# Side-chain chemistry of a nanobody against the exodeoxyribonuclease 7 small subunit

A helical surface rich in charged and polar side chains poses a chemical problem. Water already solvates these groups well, so a binder must repay the cost of displacing it with matched charges, hydrogen bonds and close packing. Our target, the exodeoxyribonuclease 7 small subunit from Planctomycetota, offers such a surface, with acids, bases and amides interspersed with a few aliphatic residues.

Target sequence: MAKTSIEKTSDKVGDASSAGPAISNLGYEDAMKQLESIVDQLESGAISLEESLKAFERGRALSNHCRGILDNATKRIQTLTADALSKQEPE

Starting nanobody: QVQLVESGGGLVQAGGSLRLSCAASGNIYVINTMGWYRQTPGSQRELVATIKIQIFGNAGNTNYVDSVKGRFTISGDNAKNTVYLQMSSLKPEDTAVYYCNLVQYYRRRGSADEYWGQGTQVTVSS

The predicted pose of the binder on its target:
């Protein structure tokens, strides 16, 4: 199961049933909405073990993708804050 | 963003059959409800049939308006986010514009997005 390889080969034609772009192309909000949908399906309890594993695998890939986006956003915020503070030094 | 494209409408004689298709594209969630509504001039849009679409799992629940039970069948191809309406034993009163509908419910947010197709004309001549 792919977790940290969000930039691996896109989940292209294999995820056509999910419609829309591959996971790597989703922004944070769209990825979170997709993740919520998978959680809802898993919580329904009306799917086979095999299908649950497939859904879980996609959910983990989405979770890892979201984490990567947040990590990058955190680093950018820290850089911007440090830069802004050095420029806003009062007289 | 979700787009719905209907096809399969047309002119058919009473007693005949048609199959409508609706393909959904865009950011489609793994659980959604798709369906068909119809509308005649001067009337409100009427529910015809719905089906729950699940990308992981078996066929979802279907519902039909009483006037089409036994004559129309809704089915889905979960892999393609496509639903079909097989219409049989068509009657002139089935003449209408048929619209595809998709609803994606966001349980945590308590909200939903609803999408409509452009419609396809079905005309049943006697």
């Amino acid at each position: 199961m792919a977790k940290t390889s969000i930039e691996k080969t896109s989940d292209k034609v294999g995820d056509a049933s999910s419609a829309g772009p591959a996971i790597s192309n989703l922004g944070y909000e769209d990825a979170m909405k997709q993740l919520e949908s998978i959680v809802d399906q898993l919580e329904s309890g009306a799917i086979s073990l095999e299908e649950s594993l497939k859904a879980f695998e996609r959910g983990r890939a989405l979770s890892n993708h979201c984490r990567g986006i947040l990590d990058n956003a955190t680093k950018r915020i820290q850089t911007l804050t440090a830069d802004a503070l050095s420029k806003q030094e009062p007289e | 963003q979700v787009q719905l494209v209907e096809s399969g409408g047309g002119l058919v004689q009473a007693g005949g059959s048609l199959r409508l298709s609706c393909a959904a594209s865009g950011n489609i969630y793994v659980i959604n409800t798709m369906g068909w509504y119809r509308q005649t001039p001067g009337s409100q849009r009427e529910l015809v049939a719905t089906i729950k679409i699940q990308i992981f799992g078996n066929a979802g629940n279907t519902n039909y308006v009483d006037s089409v039970k036994g004559r129309f069948t809704i089915s889905g191809d979960n892999a393609k986010n496509t639903v079909y309406l097989q219409m049989s034993s068509l009657k002139p009163e089935d003449t209408a514009v048929y619209y595809c509908n998709l609803v994606q419910y966001y349980r945590r947010r308590g909200s939903a997005d609803e999408y409509w197709g452009q419609g396809t004309q079905v005309t049943v001549s006697s």

Every structure and outcome discussed here is a computational prediction, not a measurement. Numbering runs sequentially along each chain and follows no antibody scheme. Each mutant is made from the template, meaning the best design so far, and compared with it.

## I28R

The first change replaces Ile28 in the nanobody's CDR1 with arginine. The starting design has no reliable placement on the target, so the isoleucine has no known partners. Computed binding goes up, and this mutant becomes the template. A pose emerges with Arg28 against the target's loop residues Ser18 and Ala19. A long, polar-tipped side chain may suit this loop better than a purely hydrophobic one.

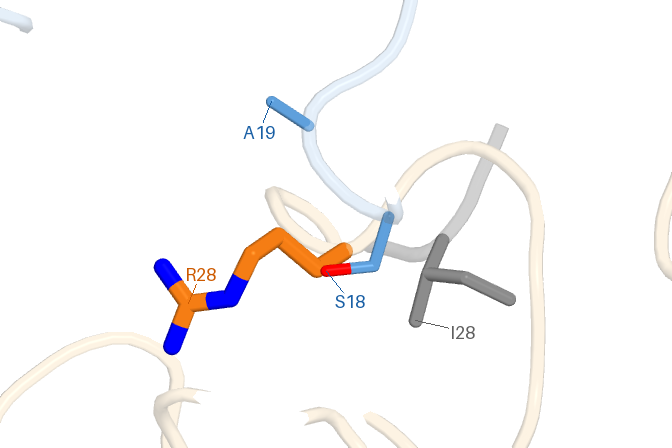
I28R near target Ser18 and Ala19, with the old binder laid onto the new pose; the old side chain is gray, the new one orange and target residues blue. Dashes in these pictures mark polar contacts in a single prediction; a bond that most other predictions lack is treated as absent in the text.

## Y29K

Next door, Tyr29 rests against the target's Gln34 and Arg58. With lysine here, the mutant is expected to be a weaker binder. It has no dependable pose, plausibly because a broad packing surface is lost and a positive charge arrives near that arginine.

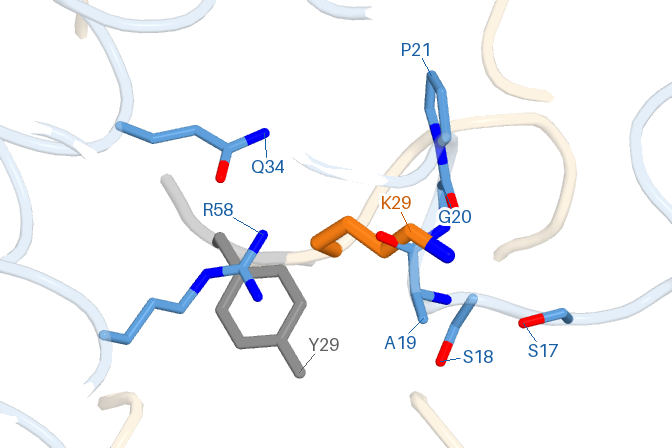
Y29K laid onto the template's pose, near target Gln34 and Arg58.

## Y29I

The same tyrosine, lying against target Gln34 and Arg58, now becomes isoleucine. Computed binding hardly moves, and the template keeps Tyr29. The pose shifts, putting Ile29 against the target's Lys33, Gln34 and Ser37. The nanobody's Val30 trades target Gln34 for Ile38 and a backbone hydrogen bond to Ser37. Apparently an uncharged, bulky side chain can serve without being aromatic, if the loop resettles.

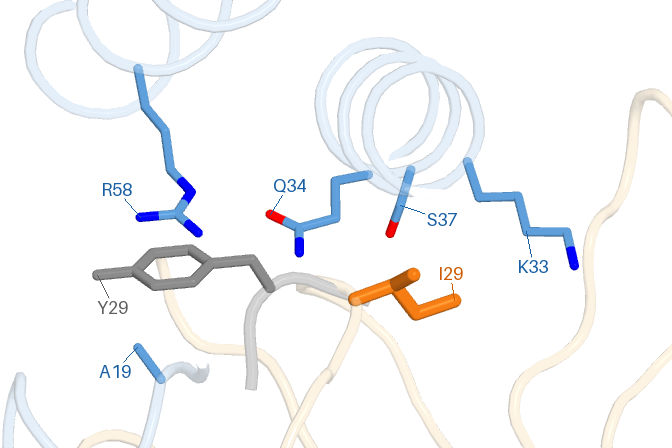
Y29I with target Lys33, Gln34, Ser37 and Arg58.

## F56L

Phe56 in CDR2 contacts the target's Ile38, Glu51, Lys54, Ala55 and Arg58, while its backbone hydrogen-bonds to Gln41. Changing it to leucine sends computed binding down. No reliable pose remains. Leucine is hydrophobic too, but probably cannot cover the same patch, much of which consists of the carbon stems of charged side chains.

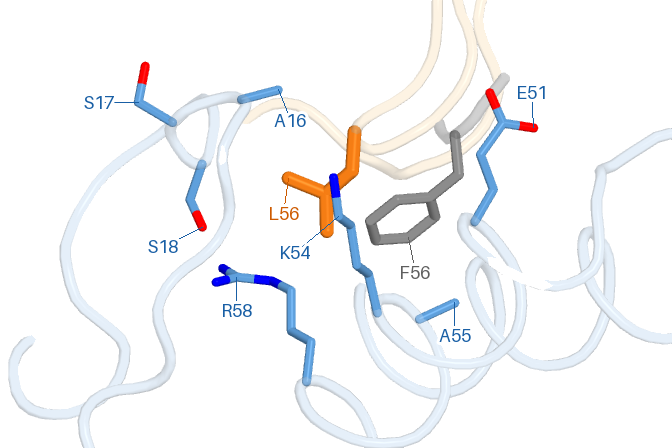
F56L with target Glu51, Lys54, Ala55 and Arg58.

## Y29D, F56P and R108S

This mutant alters all three loops. Tyr29 touches target Gln34 and Arg58, Phe56 covers the patch around Ala55, and Arg108 in CDR3 touches Glu36 and forms salt bridges with Asp40 and Glu43. The result is expected to be a far weaker binder, with no settled pose. Two rings and a complementary charge disappear, and proline restricts the backbone, so the blame cannot be assigned to one change.

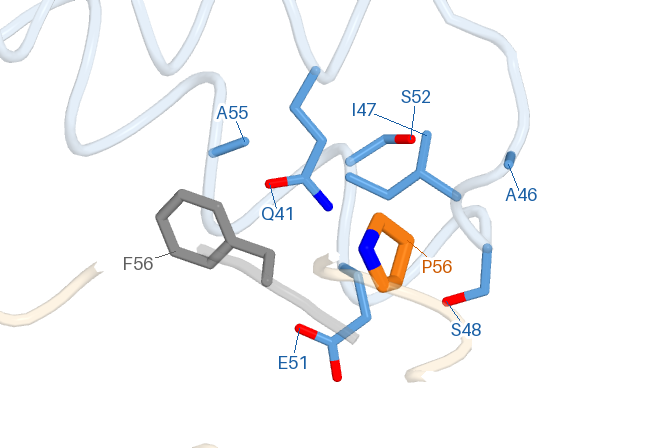
F56P laid onto the template's pose, near target Gln41, Glu51 and Ala55.

## I55R

Ile55 in CDR2 nestles against the target's Ser37 and Ile38, with a backbone hydrogen bond to Gln41. Arginine takes its place. Computed binding goes down and the placement becomes uncertain. A long, charged side chain is probably hard to accommodate where a compact one meets the target's isoleucine.

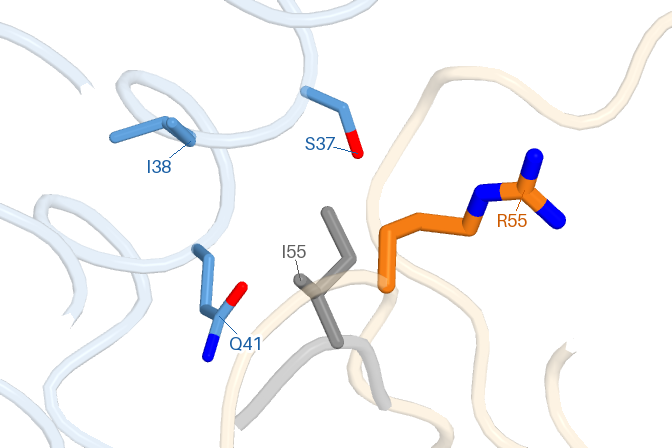
I55R with target Ser37, Ile38 and Gln41.

## F56I

Here isoleucine replaces Phe56, the ring spanning target Ile38, Glu51, Lys54, Ala55 and Arg58. We expect a weaker binder, and no firm pose is found. Together with the leucine mutant, this suggests that hydrophobicity alone is insufficient and that the ring's size or flatness matters.

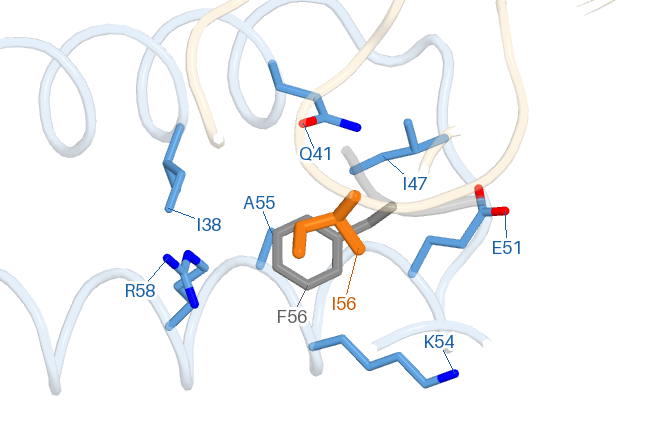
F56I with target Ile38, Glu51, Lys54, Ala55 and Arg58.

## I53L, N58K and Y106F

The nanobody's Ile53 and Asn58 have no consistent target partners, whereas Tyr106 in CDR3 lies against target Lys33. With all three changed, computed binding goes up, and the mutant becomes the template.

Leu53 and Lys58 still make no lasting contact, and Phe106 stays against the target lysine. Elsewhere, the nanobody's Ile31 gains a backbone hydrogen bond to target Ser37, and its Asp113 gains a salt bridge with Lys33. Its Asn27 lets go of target Gln34, and its Arg108 of Glu36. The loops may be seated better, but no single change can take the credit.

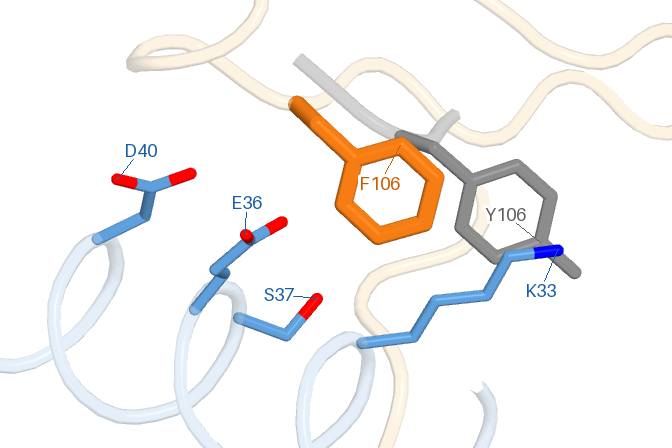
Y106F with target Lys33, Glu36, Ser37 and Asp40.

## Y29E, F56N and G57L

In the new template, Tyr29 still meets target Gln34 and Arg58, Phe56 covers Ile38, Glu51, Lys54 and Ala55, and Gly57 grazes Glu51. Changing all three makes computed binding go down sharply. The pose is no longer defined. Two rings give way to polar groups while bulk is added at the glycine, and any of these could contribute.

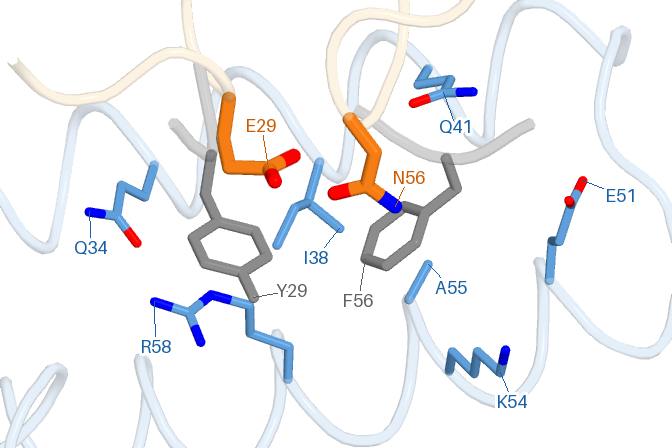
F56N and Y29E laid onto the template's pose, near target Gln34, Ile38, Glu51 and Arg58.

## F56K, F106S and R107H

Phe56 sits on the target's Ala55 patch and Phe106 against its Lys33. The nanobody's Arg107 makes a backbone hydrogen bond to target Asp40 and a salt bridge with Glu43. This mutant is expected to be a much weaker binder and lacks a credible pose. Aromatic packing is removed in two places, and histidine, shorter and mostly neutral, is probably a poor partner for the glutamate. These effects cannot be separated.

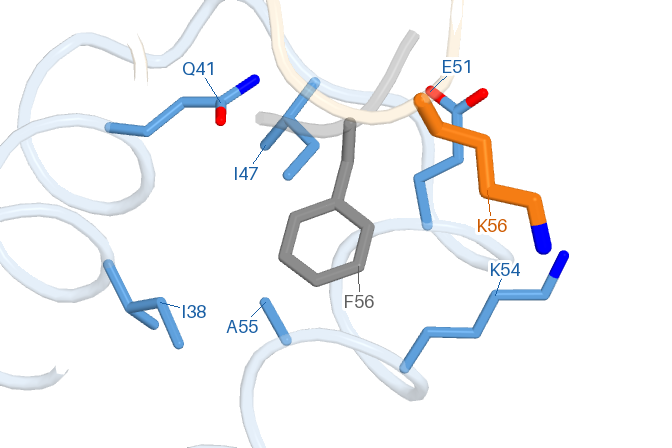
F56K laid onto the template's pose, near target Ile38, Glu51, Lys54 and Ala55.

## Y29R, F56T and R108Y

These changes replace Tyr29, beside target Gln34 and Arg58; Phe56, on the Ala55 patch; and Arg108, paired with Glu43. Down goes computed binding, by a large margin, and no reliable placement survives. Like-charge repulsion at position 29, lost packing and a missing salt bridge are all possible causes.

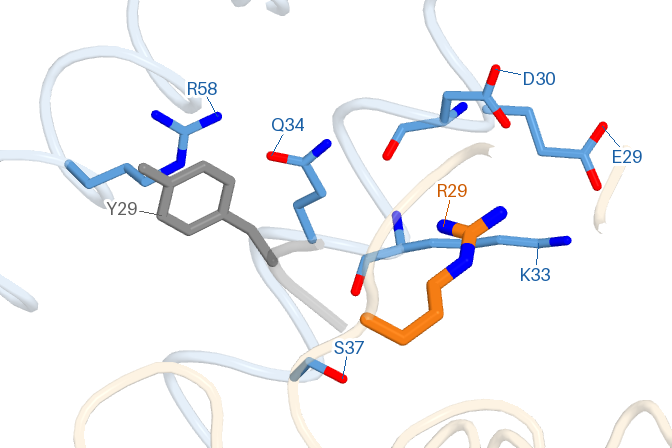
Y29R laid onto the template's pose, near target Lys33, Gln34 and Arg58.

## R109N

Arg109 in CDR3 has mixed surroundings. It touches and forms a salt bridge with target Glu36, but also lies against the like-charged Lys33. With neutral asparagine, the mutant is expected to be a weaker binder. Its pose is unresolved, suggesting that arginine's reach and salt bridge outweigh the nearby repulsion.

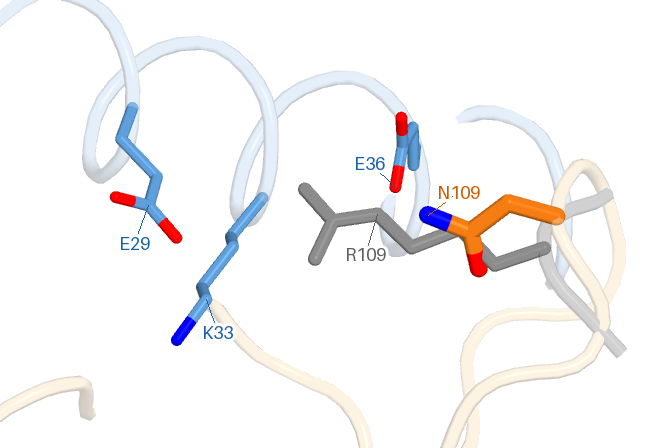
R109N laid onto the template's pose, near target Lys33 and Glu36.

## G57Y

Gly57 in CDR2 only brushes target Glu51, and here it alone becomes tyrosine. Computed binding goes down steeply, leaving no trustworthy pose. There may be no room for a ring, or the loop may need backbone angles that glycine adopts most easily. A residue with little contact can still matter.

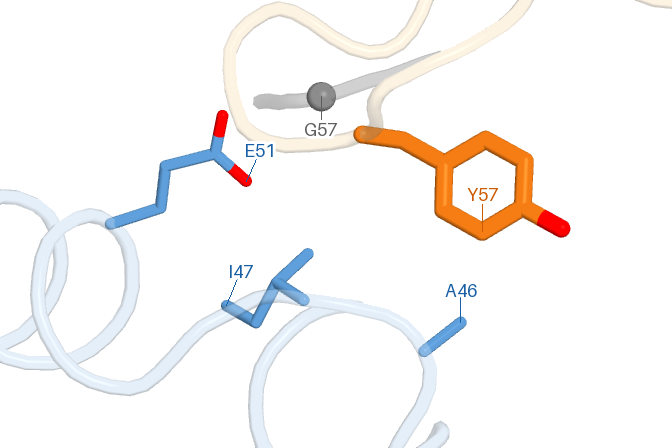
G57Y with target Ala46, Ile47 and Glu51.

## Q54N

The nanobody's Gln54 leans on target Gln41. Asparagine keeps the amide but shortens the side chain by one methylene. This mutant is expected to be a far stronger binder and becomes the template.

Asn54 makes only light contact with target Gln41 and Ile47, while the neighboring Ile55 now packs against that glutamine. The nanobody's Phe56 loses its backbone hydrogen bond to the same residue, and its Ile31 loses packing against target Ser37. These contacts do not explain so large a gain, though the shorter amide may help shape CDR2.

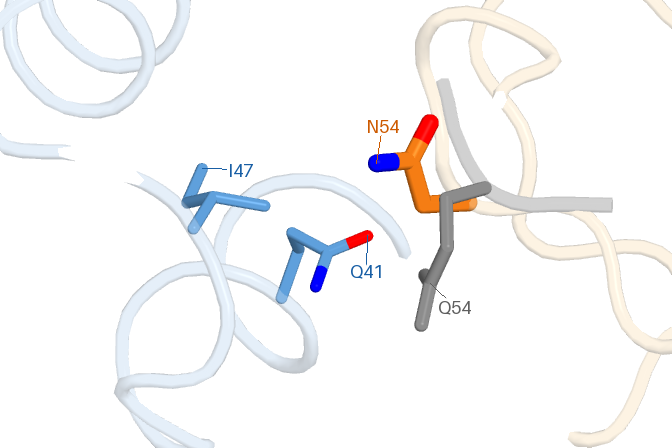
Q54N near target Gln41 and Ile47, with the old binder laid onto the new pose.

## N54G

Glycine now replaces Asn54, which skims target Gln41 and Ile47. Computed binding goes down a long way, and the pose becomes uncertain. Smaller is therefore not simply better. Asparagine may support a loop shape that glutamine fits less well and flexible glycine fails to hold.

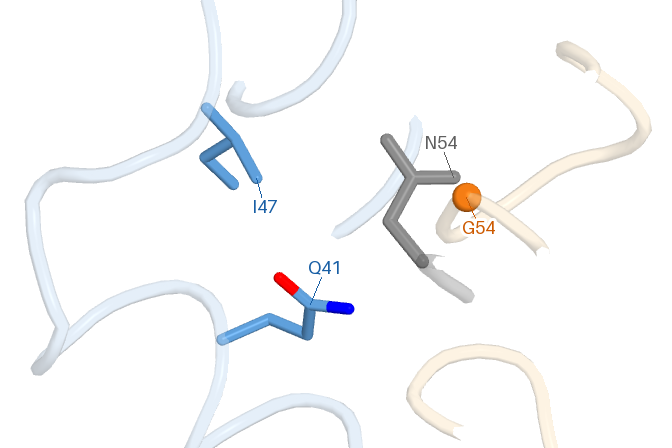
N54G with target Gln41 and Ile47.

## K52E, F106Y and D113Y

The nanobody's Lys52 has no regular target partner, while Phe106 touches target Lys33 and Asp113 forms a salt bridge with it. Together these changes give what is expected to be a weaker binder. Glu52 remains without a partner, both tyrosines lie against the target lysine, and the nanobody's Arg109 gains packing against Glu36. Losing the salt bridge is a plausible cause, but it is not tested alone.

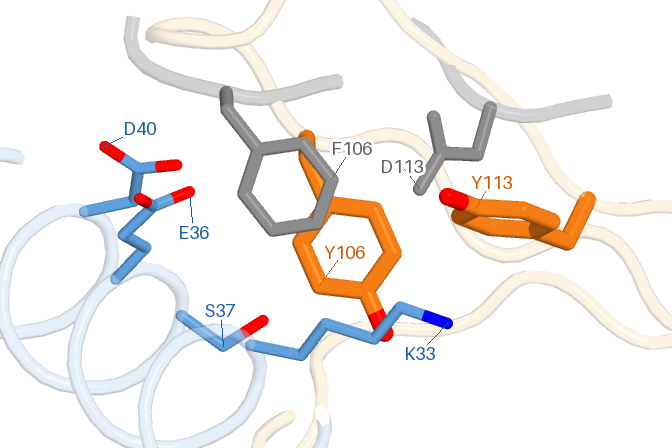
F106Y and D113Y with target Lys33, Glu36, Ser37 and Asp40.

## I31Q

Ile31 in CDR1 rests against target Asp40 and Gln41, and its backbone hydrogen-bonds to Ser37. With glutamine here, computed binding goes down. Gln31 keeps the backbone bond and both touches and hydrogen-bonds to target Gln41, but no longer packs against Asp40. The added bond probably fails to repay the lost packing and the cost of taking an amide out of water.

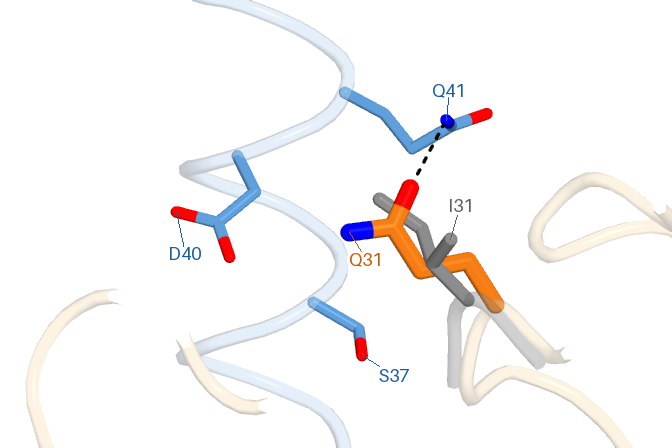
I31Q with target Ser37, Asp40 and Gln41.

## I55V

Ile55 now contacts target Ser37, Ile38 and Gln41, with a backbone hydrogen bond to the last. Valine trims away one carbon. Computed binding stays about level, and the template retains isoleucine. Val55 preserves all these contacts, so either branched hydrophobic side chain seems adequate where arginine is not.

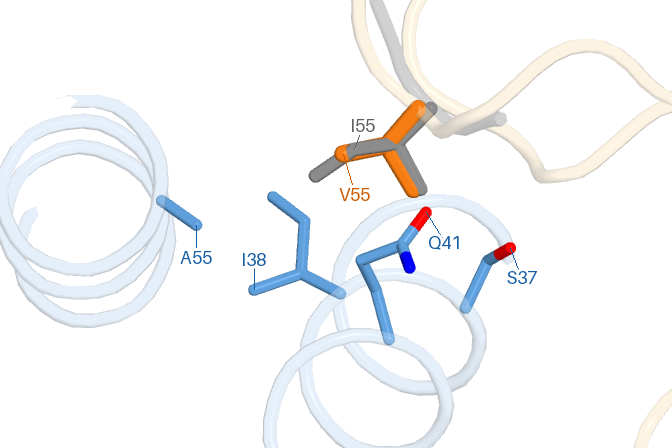
I55V with target Ser37, Ile38 and Gln41.

## R28I, F106Y and D113E

The nanobody's Arg28 lightly touches target Ala19 and Gln34, Phe106 lies against Lys33, and Asp113 pairs with that lysine. The mutant carrying all three changes is expected to be a far weaker binder.

Ile28 has no consistent contact, although Tyr106 and Glu113 keep their predecessors' interactions. The nanobody's Arg107 loses its backbone hydrogen bond to target Asp40. Meanwhile its Arg108 gains contact with Glu36 and a salt bridge to Asp40, and its Asn27 hydrogen-bonds to Gln34. The contacts do not account for the size of the drop. Undoing I28R fits the first mutant's result, but the other changes may contribute.

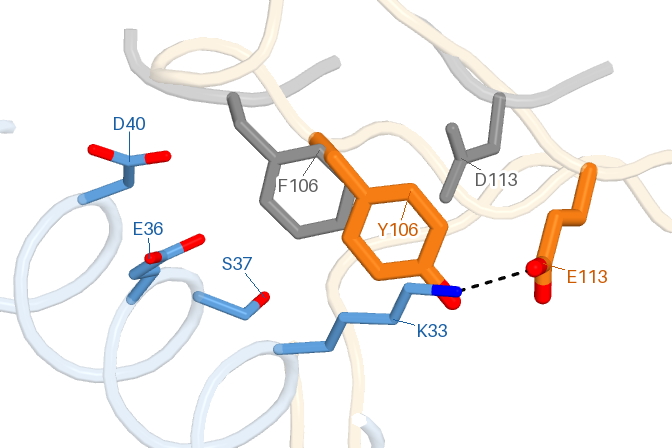
F106Y and D113E with target Lys33, Glu36, Ser37 and Asp40.

## The resulting design

The best design is the template established by Q54N, which also carries I28R, I53L, N58K and Y106F. It is expected to be a far stronger binder than the starting nanobody, and its interface is predicted with moderate confidence.

Final sequence: QVQLVESGGGLVQAGGSLRLSCAASGNRYVINTMGWYRQTPGSQRELVATIKLNIFGKAGNTNYVDSVKGRFTISGDNAKNTVYLQMSSLKPEDTAVYYCNLVQYFRRRGSADEYWGQGTQVTVSS

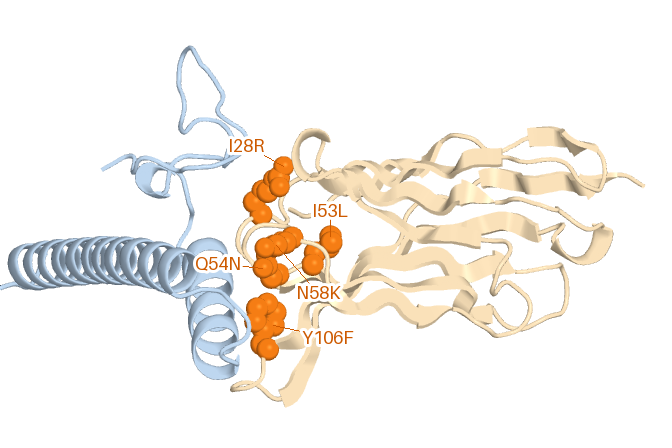
The whole final complex, with the target pale blue, the binder pale orange and side chains that differ from the start as orange spheres.

## What this target asks of a binder

The predictions favor uncharged packing from CDR1 and CDR2. The nanobody's Tyr29, Val30 and Ile31 cover the target helix from Gln34 to Gln41, with isoleucine tolerated at position 29. Position 55 suits isoleucine or valine against target Ile38, and position 56 prefers phenylalanine against Glu51, Lys54 and Ala55. Backbone hydrogen bonds from positions 31 and 55 reach target Ser37 and Gln41. Arg28, Asn54 and Gly57 are also favored despite their sparse contacts.

In CDR3, the predictions favor complementary charges. The nanobody's Arg107 and Arg109 pair with target Glu43 and Glu36, and Asp113 pairs with Lys33. That lysine also meets the ring of Phe106 and hydrogen-bonds to the nanobody's Gln104 and Tyr115. Of these CDR3 residues, only Arg109 is tested alone.

The changes to avoid, by these predictions, are positive charge at nanobody position 29 or 55, glutamine at 31, glycine at 54, an aliphatic replacement for the ring at 56, a bulky ring at 57, and loss of the arginine at 109.